# Mutating a minibinder against bacterial phosphate acetyltransferase

The target is a bacterial phosphate acetyltransferase.

Target sequence: MKGLCSTDKYMRAILNKEKGLLPPKAVLSHVTVLSNPNYHKLLVIGDIAVIPAPDLTQKIAITNYVVKTAKAIGIAKPKVAIICATEQMLPHMPACVDAAIISKMADRGQITGCVVDGPLALDVALSKEAAAVKKLVSPVAGDSDCLVFPNLESANVFYKTNTQLCPGAQQAAIVAGAKAPCVLSSRSDSIDTKLNSIALAALTAN

Starting binder: QSNREIWEEGKAEAQQGSPEGQRLYRKVLRAADEVEREGTDESKMRLFYAMNELARQYAIDSAEKRAANQ

Co-folded model of the target and the binder:
Amino acid sequence: MKGLCSTDKYMRAILNKEKGLLPPKAVLSHVTVLSNPNYHKLLVIGDIAVIPAPDLTQKIAITNYVVKTAKAIGIAKPKVAIICATEQMLPHMPACVDAAIISKMADRGQITGCVVDGPLALDVALSKEAAAVKKLVSPVAGDSDCLVFPNLESANVFYKTNTQLCPGAQQAAIVAGAKAPCVLSSRSDSIDTKLNSIALAALTAN
Amino acid sequence: QSNREIWEEGKAEAQQGSPEGQRLYRKVLRAADEVEREGTDESKMRLFYAMNELARQYAIDSAEKRAANQ
């Protein structure tokens, strides 16, 4: 219990004590902005740290949070990829089912201010060449602004691959879903990462 | 103008601070240093509050700068 989800419990305890009531129905989620020189845009991703296995309602919340964050950093109509292992609608893969529903919800205006496509594998979400090889026609593929992962483990692996193996990568992160965005820093975060995260929280508060 | 440039300009604007913003920035640096030395839950909590205090002050400073320019 105190391992993987301890950040969420710690954050909720602090917010409840310092701001009075944190609504018990609040969906708190971690949103990260990544800058990687090998990709032509910033990436806004969720959830790398707080929600281990999001259900559909939680994935919709994550989708809305990454869209709001992307808009706060200047992306007028974010392109959102719902990440899965494949582009096929496979009924036996719950992540693919969620991705299809979320994509259709966006098409029908139930999720607004963005363009959503999914299921998309990561290569197709980030590479026009990969999308072309697979002959995929998508308004998101190869040009994603936001990535919504099927679970915390996949998002965390992607995040740490960037920070550990990609020279020049930079990041900022907030916790979304409370009355105001919050910064929560790990001890290992550089001062630059902490300052980037503070700025991100300030931009998203407006 | 690219999305990266827009973010860098917005980040720079948010970090240009009032005297209170500058005070809180130094408070964050001190709190971060305390976490490095001590590593206690109390030091981490102090850093958490300082960082969020600064984020709120940056939002205030940014809004006031925009209002003054109208």

All structures and binding effects described here are computed predictions, not measurements.

## 1. K11E

Introduced into the binder, K11E lowers the predicted affinity. In the starting design, our first template, K11 on helix 1 hydrogen-bonds to target N196 and lies against N196 and A199. With glutamate, the binder cannot be placed reliably. The shorter, oppositely charged side chain probably fails to replace those contacts, and the template keeps lysine.

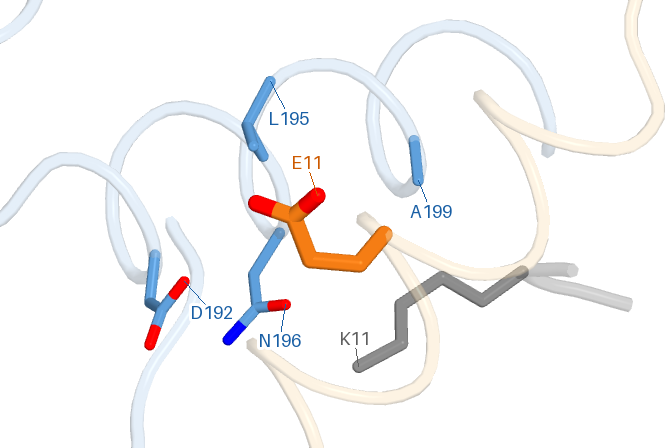
K11E overlaid on the template's pose near target N196 and A199, with the old side chain gray, the new one orange and target residues blue. Each close-up shows one of several predicted models, with close polar atoms joined by dashes; a bond that most other predictions lack is treated as absent in the text.

## 2. G10N

In the G10N variant, predicted recognition of the target is poorer. Binder G10, on helix 1, only grazes target L203, and the variant has no dependable binding mode. Glycine lacks a side chain, so asparagine may crowd a close approach. G10 stays.

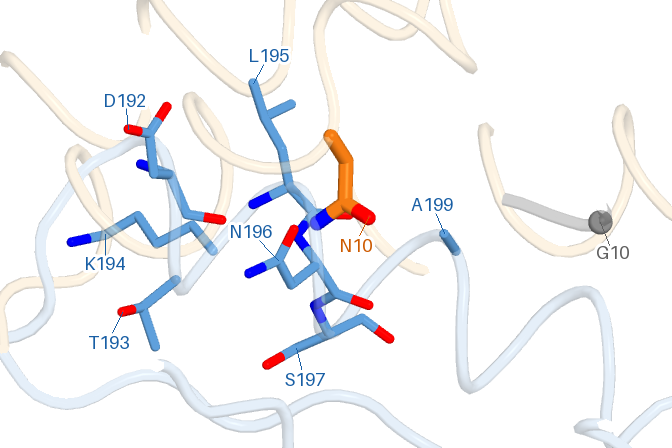
G10N overlaid on the template's pose, with target L195, N196 and A199.

## 3. I6F

The model says I6F weakens the interface. Binder I6 sits on helix 1, just brushing target I73 and G74. A larger hydrophobic group might seem a way to extend that contact, but phenylalanine leaves the binder's placement uncertain. The contacts do not show why, and isoleucine remains.

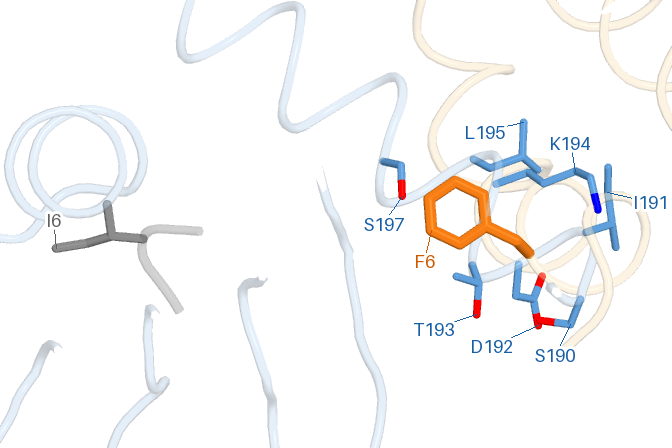
I6F superimposed on the template's pose, with target I191, K194 and L195.

## 4. L54F

Placed in helix 3, L54F compromises the predicted affinity. Binder L54 rests against target I198, whereas the variant finds no convincing fit. A rigid aromatic ring may match this aliphatic surface less well than leucine does. The template is unchanged.

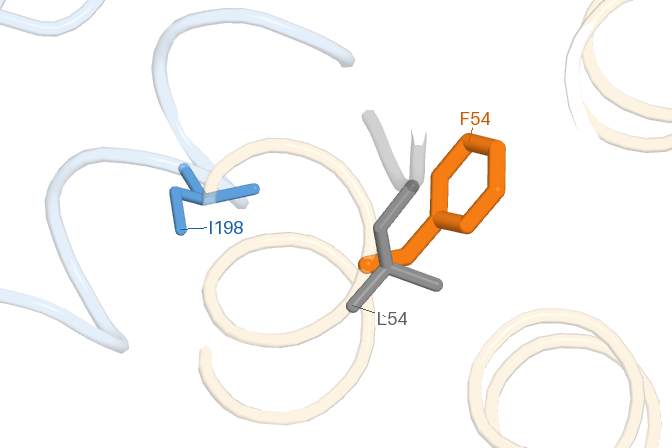
L54F beside target I198.

## 5. F48N

With F48N, predicted recognition of the target is far better. On helix 3, F48 contacts target M11, I14, V183 and L184. Asparagine retains only I14 of these but hydrogen-bonds to the backbone of target S185. Elsewhere, binder R56 gains a hydrogen bond to the target P181 backbone, while the backbone of binder E36 loses its bond to target R187.

Although the surroundings look hydrophobic, a small amide that satisfies a backbone group apparently suits them better than a large ring. This variant becomes the template.

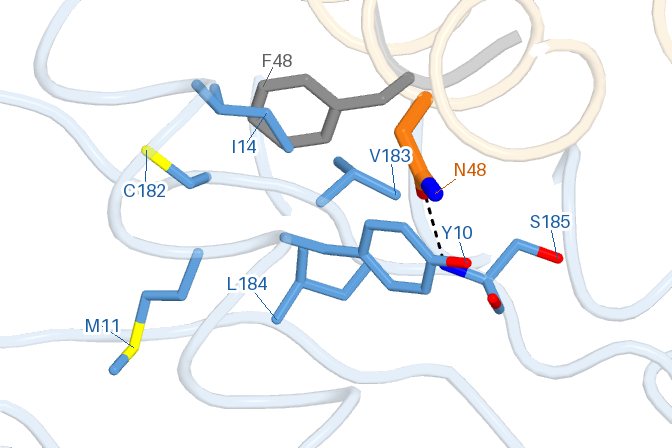
F48N among target M11, I14, V183, L184 and S185.

## 6. Q15L

According to the model, Q15L leaves the interface about as strong as before. Binder Q15, on helix 1, skims target L195 and A199. Leucine settles against both, and binder A14 also meets target A199. Extra hydrophobic contact need not bring a predicted gain, and the template retains glutamine.

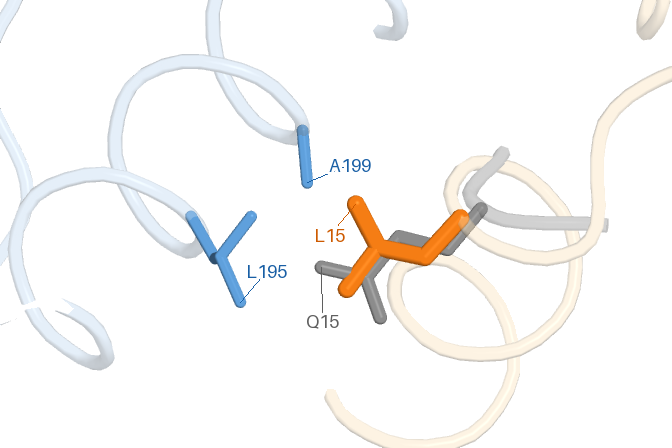
Q15L beside target L195 and A199.

## 7. L54M

Introducing L54M gives a much lower predicted affinity. Methionine touches target I198 just as leucine does, and target R187 even gains contact with binder V35 and a hydrogen bond to the binder E36 backbone. These contacts do not explain the loss. Since phenylalanine also fares worse, leucine's compact, branched shape may be what matters, and L54 stays.

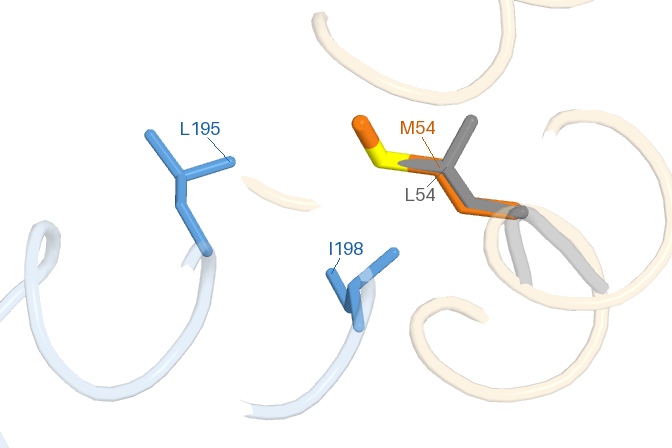
L54M near target L195 and I198.

## 8. R66Y

In the R66Y variant, recognition is predicted to be far poorer. R66, near the end of binder helix 3, makes only glancing contact with target N206, yet tyrosine yields no trustworthy complex. Losing a flexible, positive side chain could matter, although so light a contact hardly accounts for the effect. Arginine is kept.

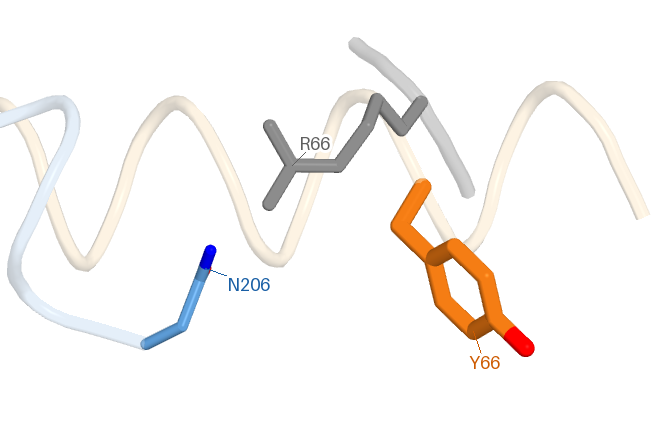
R66Y overlaid on the template's pose near target N206.

## 9. N3Q

The model says N3Q strengthens the interface. At the start of helix 1, N3 leans on target I75. Glutamine preserves that contact, reaches target K41 and hydrogen-bonds to target D145, while binder I6 loses contact with target G74. The extra methylene probably lets the same amide chemistry reach more distant partners. N3Q joins F48N in the template.

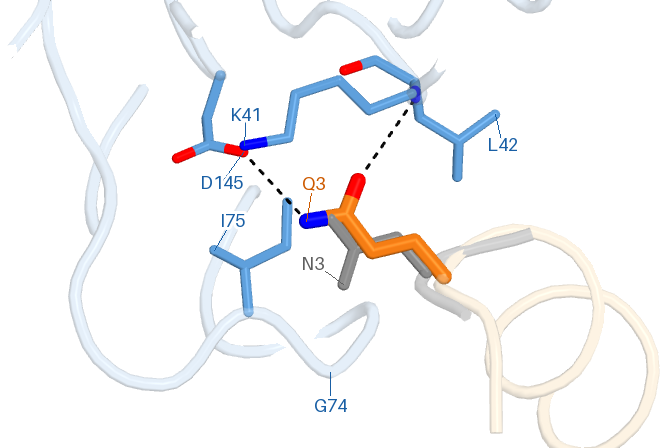
N3Q among target K41, L42, I75 and D145.

## 10. A14V

Added to this template, A14V sharply reduces the predicted affinity. On helix 1, A14 touches target L203, whereas valine meets target I198 and A199. Its neighbours rearrange too: binder Q3 gains target L42, and binder W7 trades target I73, L200 and L203 for V33 and Q171. The added bulk seems to shift the helix and unseat the tryptophan. Alanine remains.

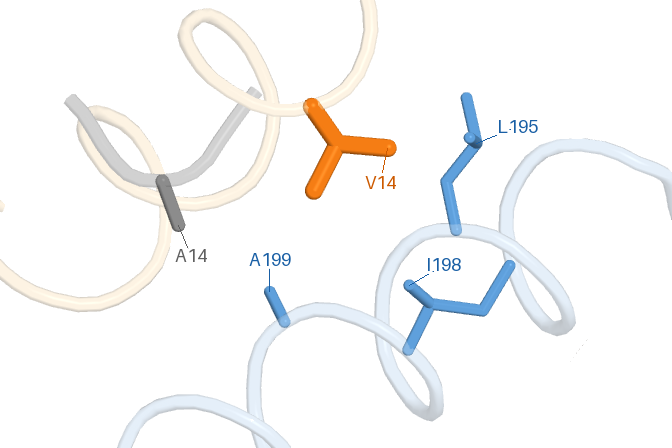
A14V near target L195, I198 and A199, with the old binder overlaid on the new pose.

## 11. A55L

With A55L, modelled recognition of the target is much poorer. Binder A55, on helix 3, sets its methyl group against target I198. Leucine leaves the binder without a well-defined position, suggesting that there is little spare room here. The mutation is dropped.

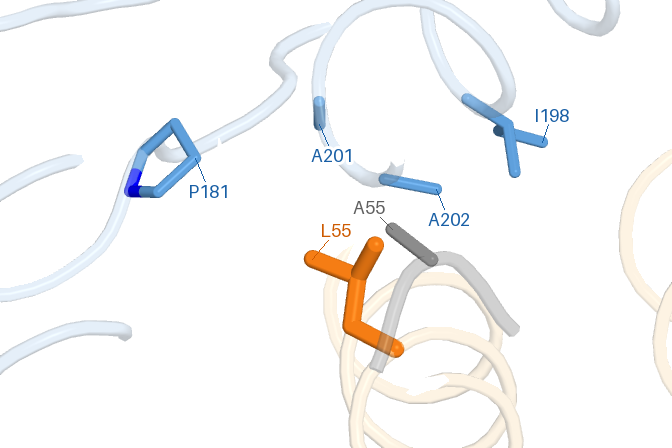
A55L superimposed on the template's pose near target P181, I198, A201 and A202.

## 12. T40S

In the model, T40S leaves the interface essentially intact. Binder position 40 lies in a loop, where neither threonine nor serine makes lasting contact with the target. Removing a methyl group while keeping the hydroxyl plausibly matters little there. The template keeps T40.

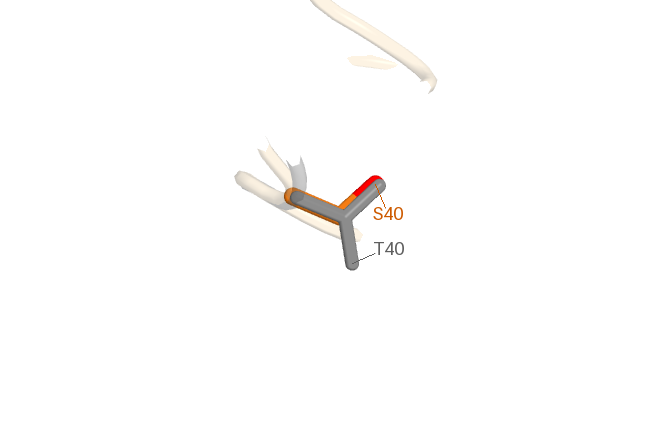
T40S, with no target residue close enough to be drawn.

## 13. A55I

Introduced into the binder, A55I severely compromises the predicted affinity. Alanine's contact with target I198 gives way to a complex that cannot be modelled with confidence. Leucine and isoleucine branch differently but fare alike, which points to size as the likely problem. A55 stays.

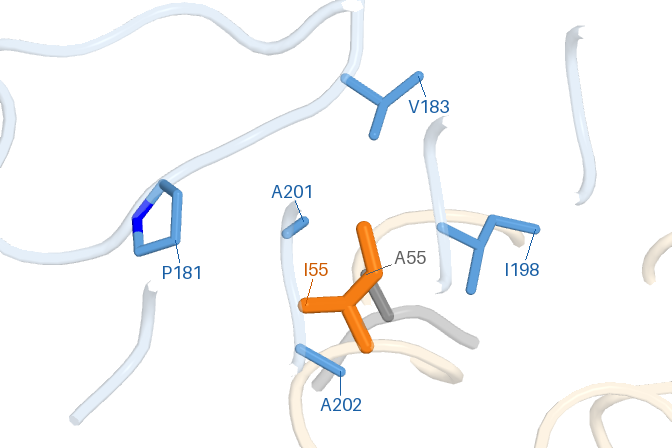
A55I among target P181, V183, I198, A201 and A202.

## 14. Y25R

In the Y25R variant, predicted recognition is better. Tyrosine and arginine both lie against target L195 from helix 2, so the visible changes occur elsewhere. Binder Q3 gains target L42, binder W7 gains target V33, and binder R66 hydrogen-bonds to target N206, while binder A59 leaves target A202.

Arginine's aliphatic stem may preserve the local packing while letting the binder settle differently. Y25R enters the template alongside N3Q and F48N.

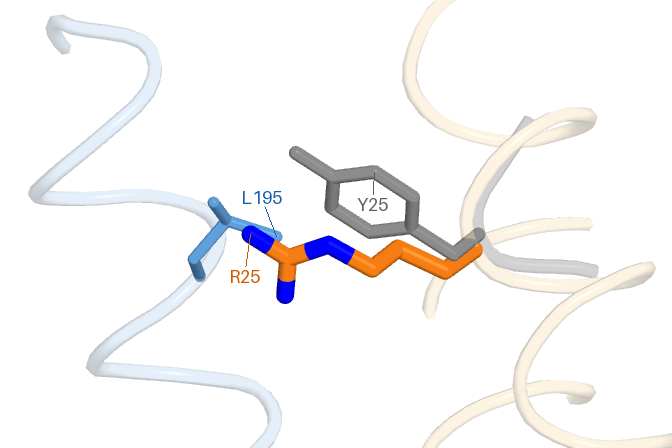
Y25R beside target L195.

## 15. W7F

The model says W7F greatly weakens the interface. From helix 1, W7 spans target V33, L42, I73, A172, L200 and L203, and phenylalanine no longer reaches V33 or A172. Binder Q3 also loses a hydrogen bond to the target L42 backbone, and binder A14 and Q15 part from target L203 and A199, respectively.

New contacts from binder N48 to target I14 and binder N52 to target C182 do not compensate. The smaller ring probably underfills this hydrophobic pocket, and tryptophan is retained.

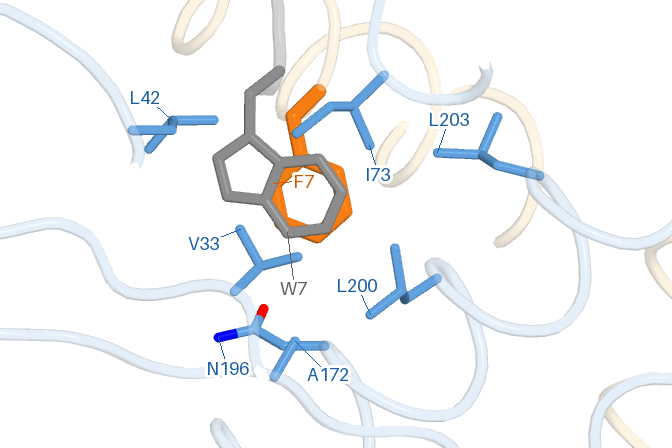
W7F among target V33, L42, I73, A172, L200 and L203.

## 16. R25P

Placed in helix 2, R25P gives a far lower predicted affinity. Proline gives up arginine's contact with target L195, and binder A14 and Q15 again lose target L203 and A199, although binder W7 gains target N196 and binder N52 gains target C182. Proline cannot donate a backbone hydrogen bond, so it may distort the helix as well as removing a contact. R25 stays.

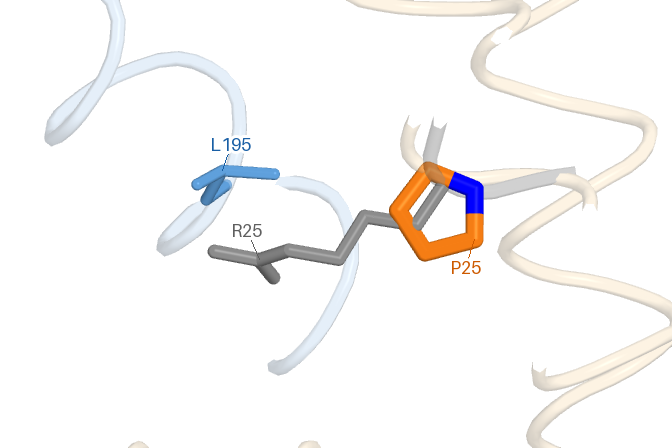
R25P beside target L195.

## What the target wants from a binder

The best design carries N3Q, Y25R and F48N. It is predicted to bind far better than the starting design, and its interface is modelled with confidence.

Final binder: QSQREIWEEGKAEAQQGSPEGQRLRRKVLRAADEVEREGTDESKMRLNYAMNELARQYAIDSAEKRAANQ

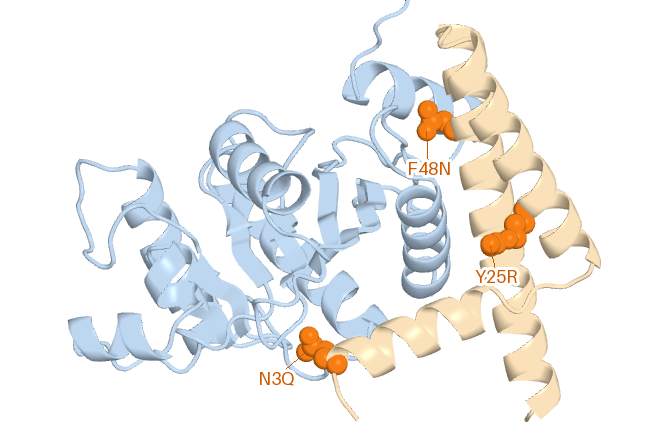
The final complex, with the target pale blue, the binder pale orange and the N3Q, Y25R and F48N side chains as orange spheres.

The predictions favor a binder that covers the hydrophobic face of the target helix running from I191 to L203. On binder helix 1, that means a large aromatic at W7 and small residues at G10 and A14. Long polar side chains flank them: Q3 bonds to the target L42 backbone in the final model, R4 to target S35 and nearby backbone, and K11 to target N196.

On helix 2, the predictions prefer arginine at position 25 against target L195, while binder L29 covers target I191. Binder V28, together with M51, L54 and Y58 of helix 3, surrounds target I198, with leucine the best residue tried at 54. Helix 3 also supplies small amides, N48 and N52, that bond to the target backbone at S185 and V183, and arginines, R56 and R66, that reach target E18 and N206.

The predictions argue against added bulk at binder positions 10, 14 and 55, a smaller ring at 7, a negative charge at 11, proline at 25 and the aromatics tried at 6, 54 and 66. Overall, they favor close fit and well-placed hydrogen bonds over simply adding hydrophobic surface.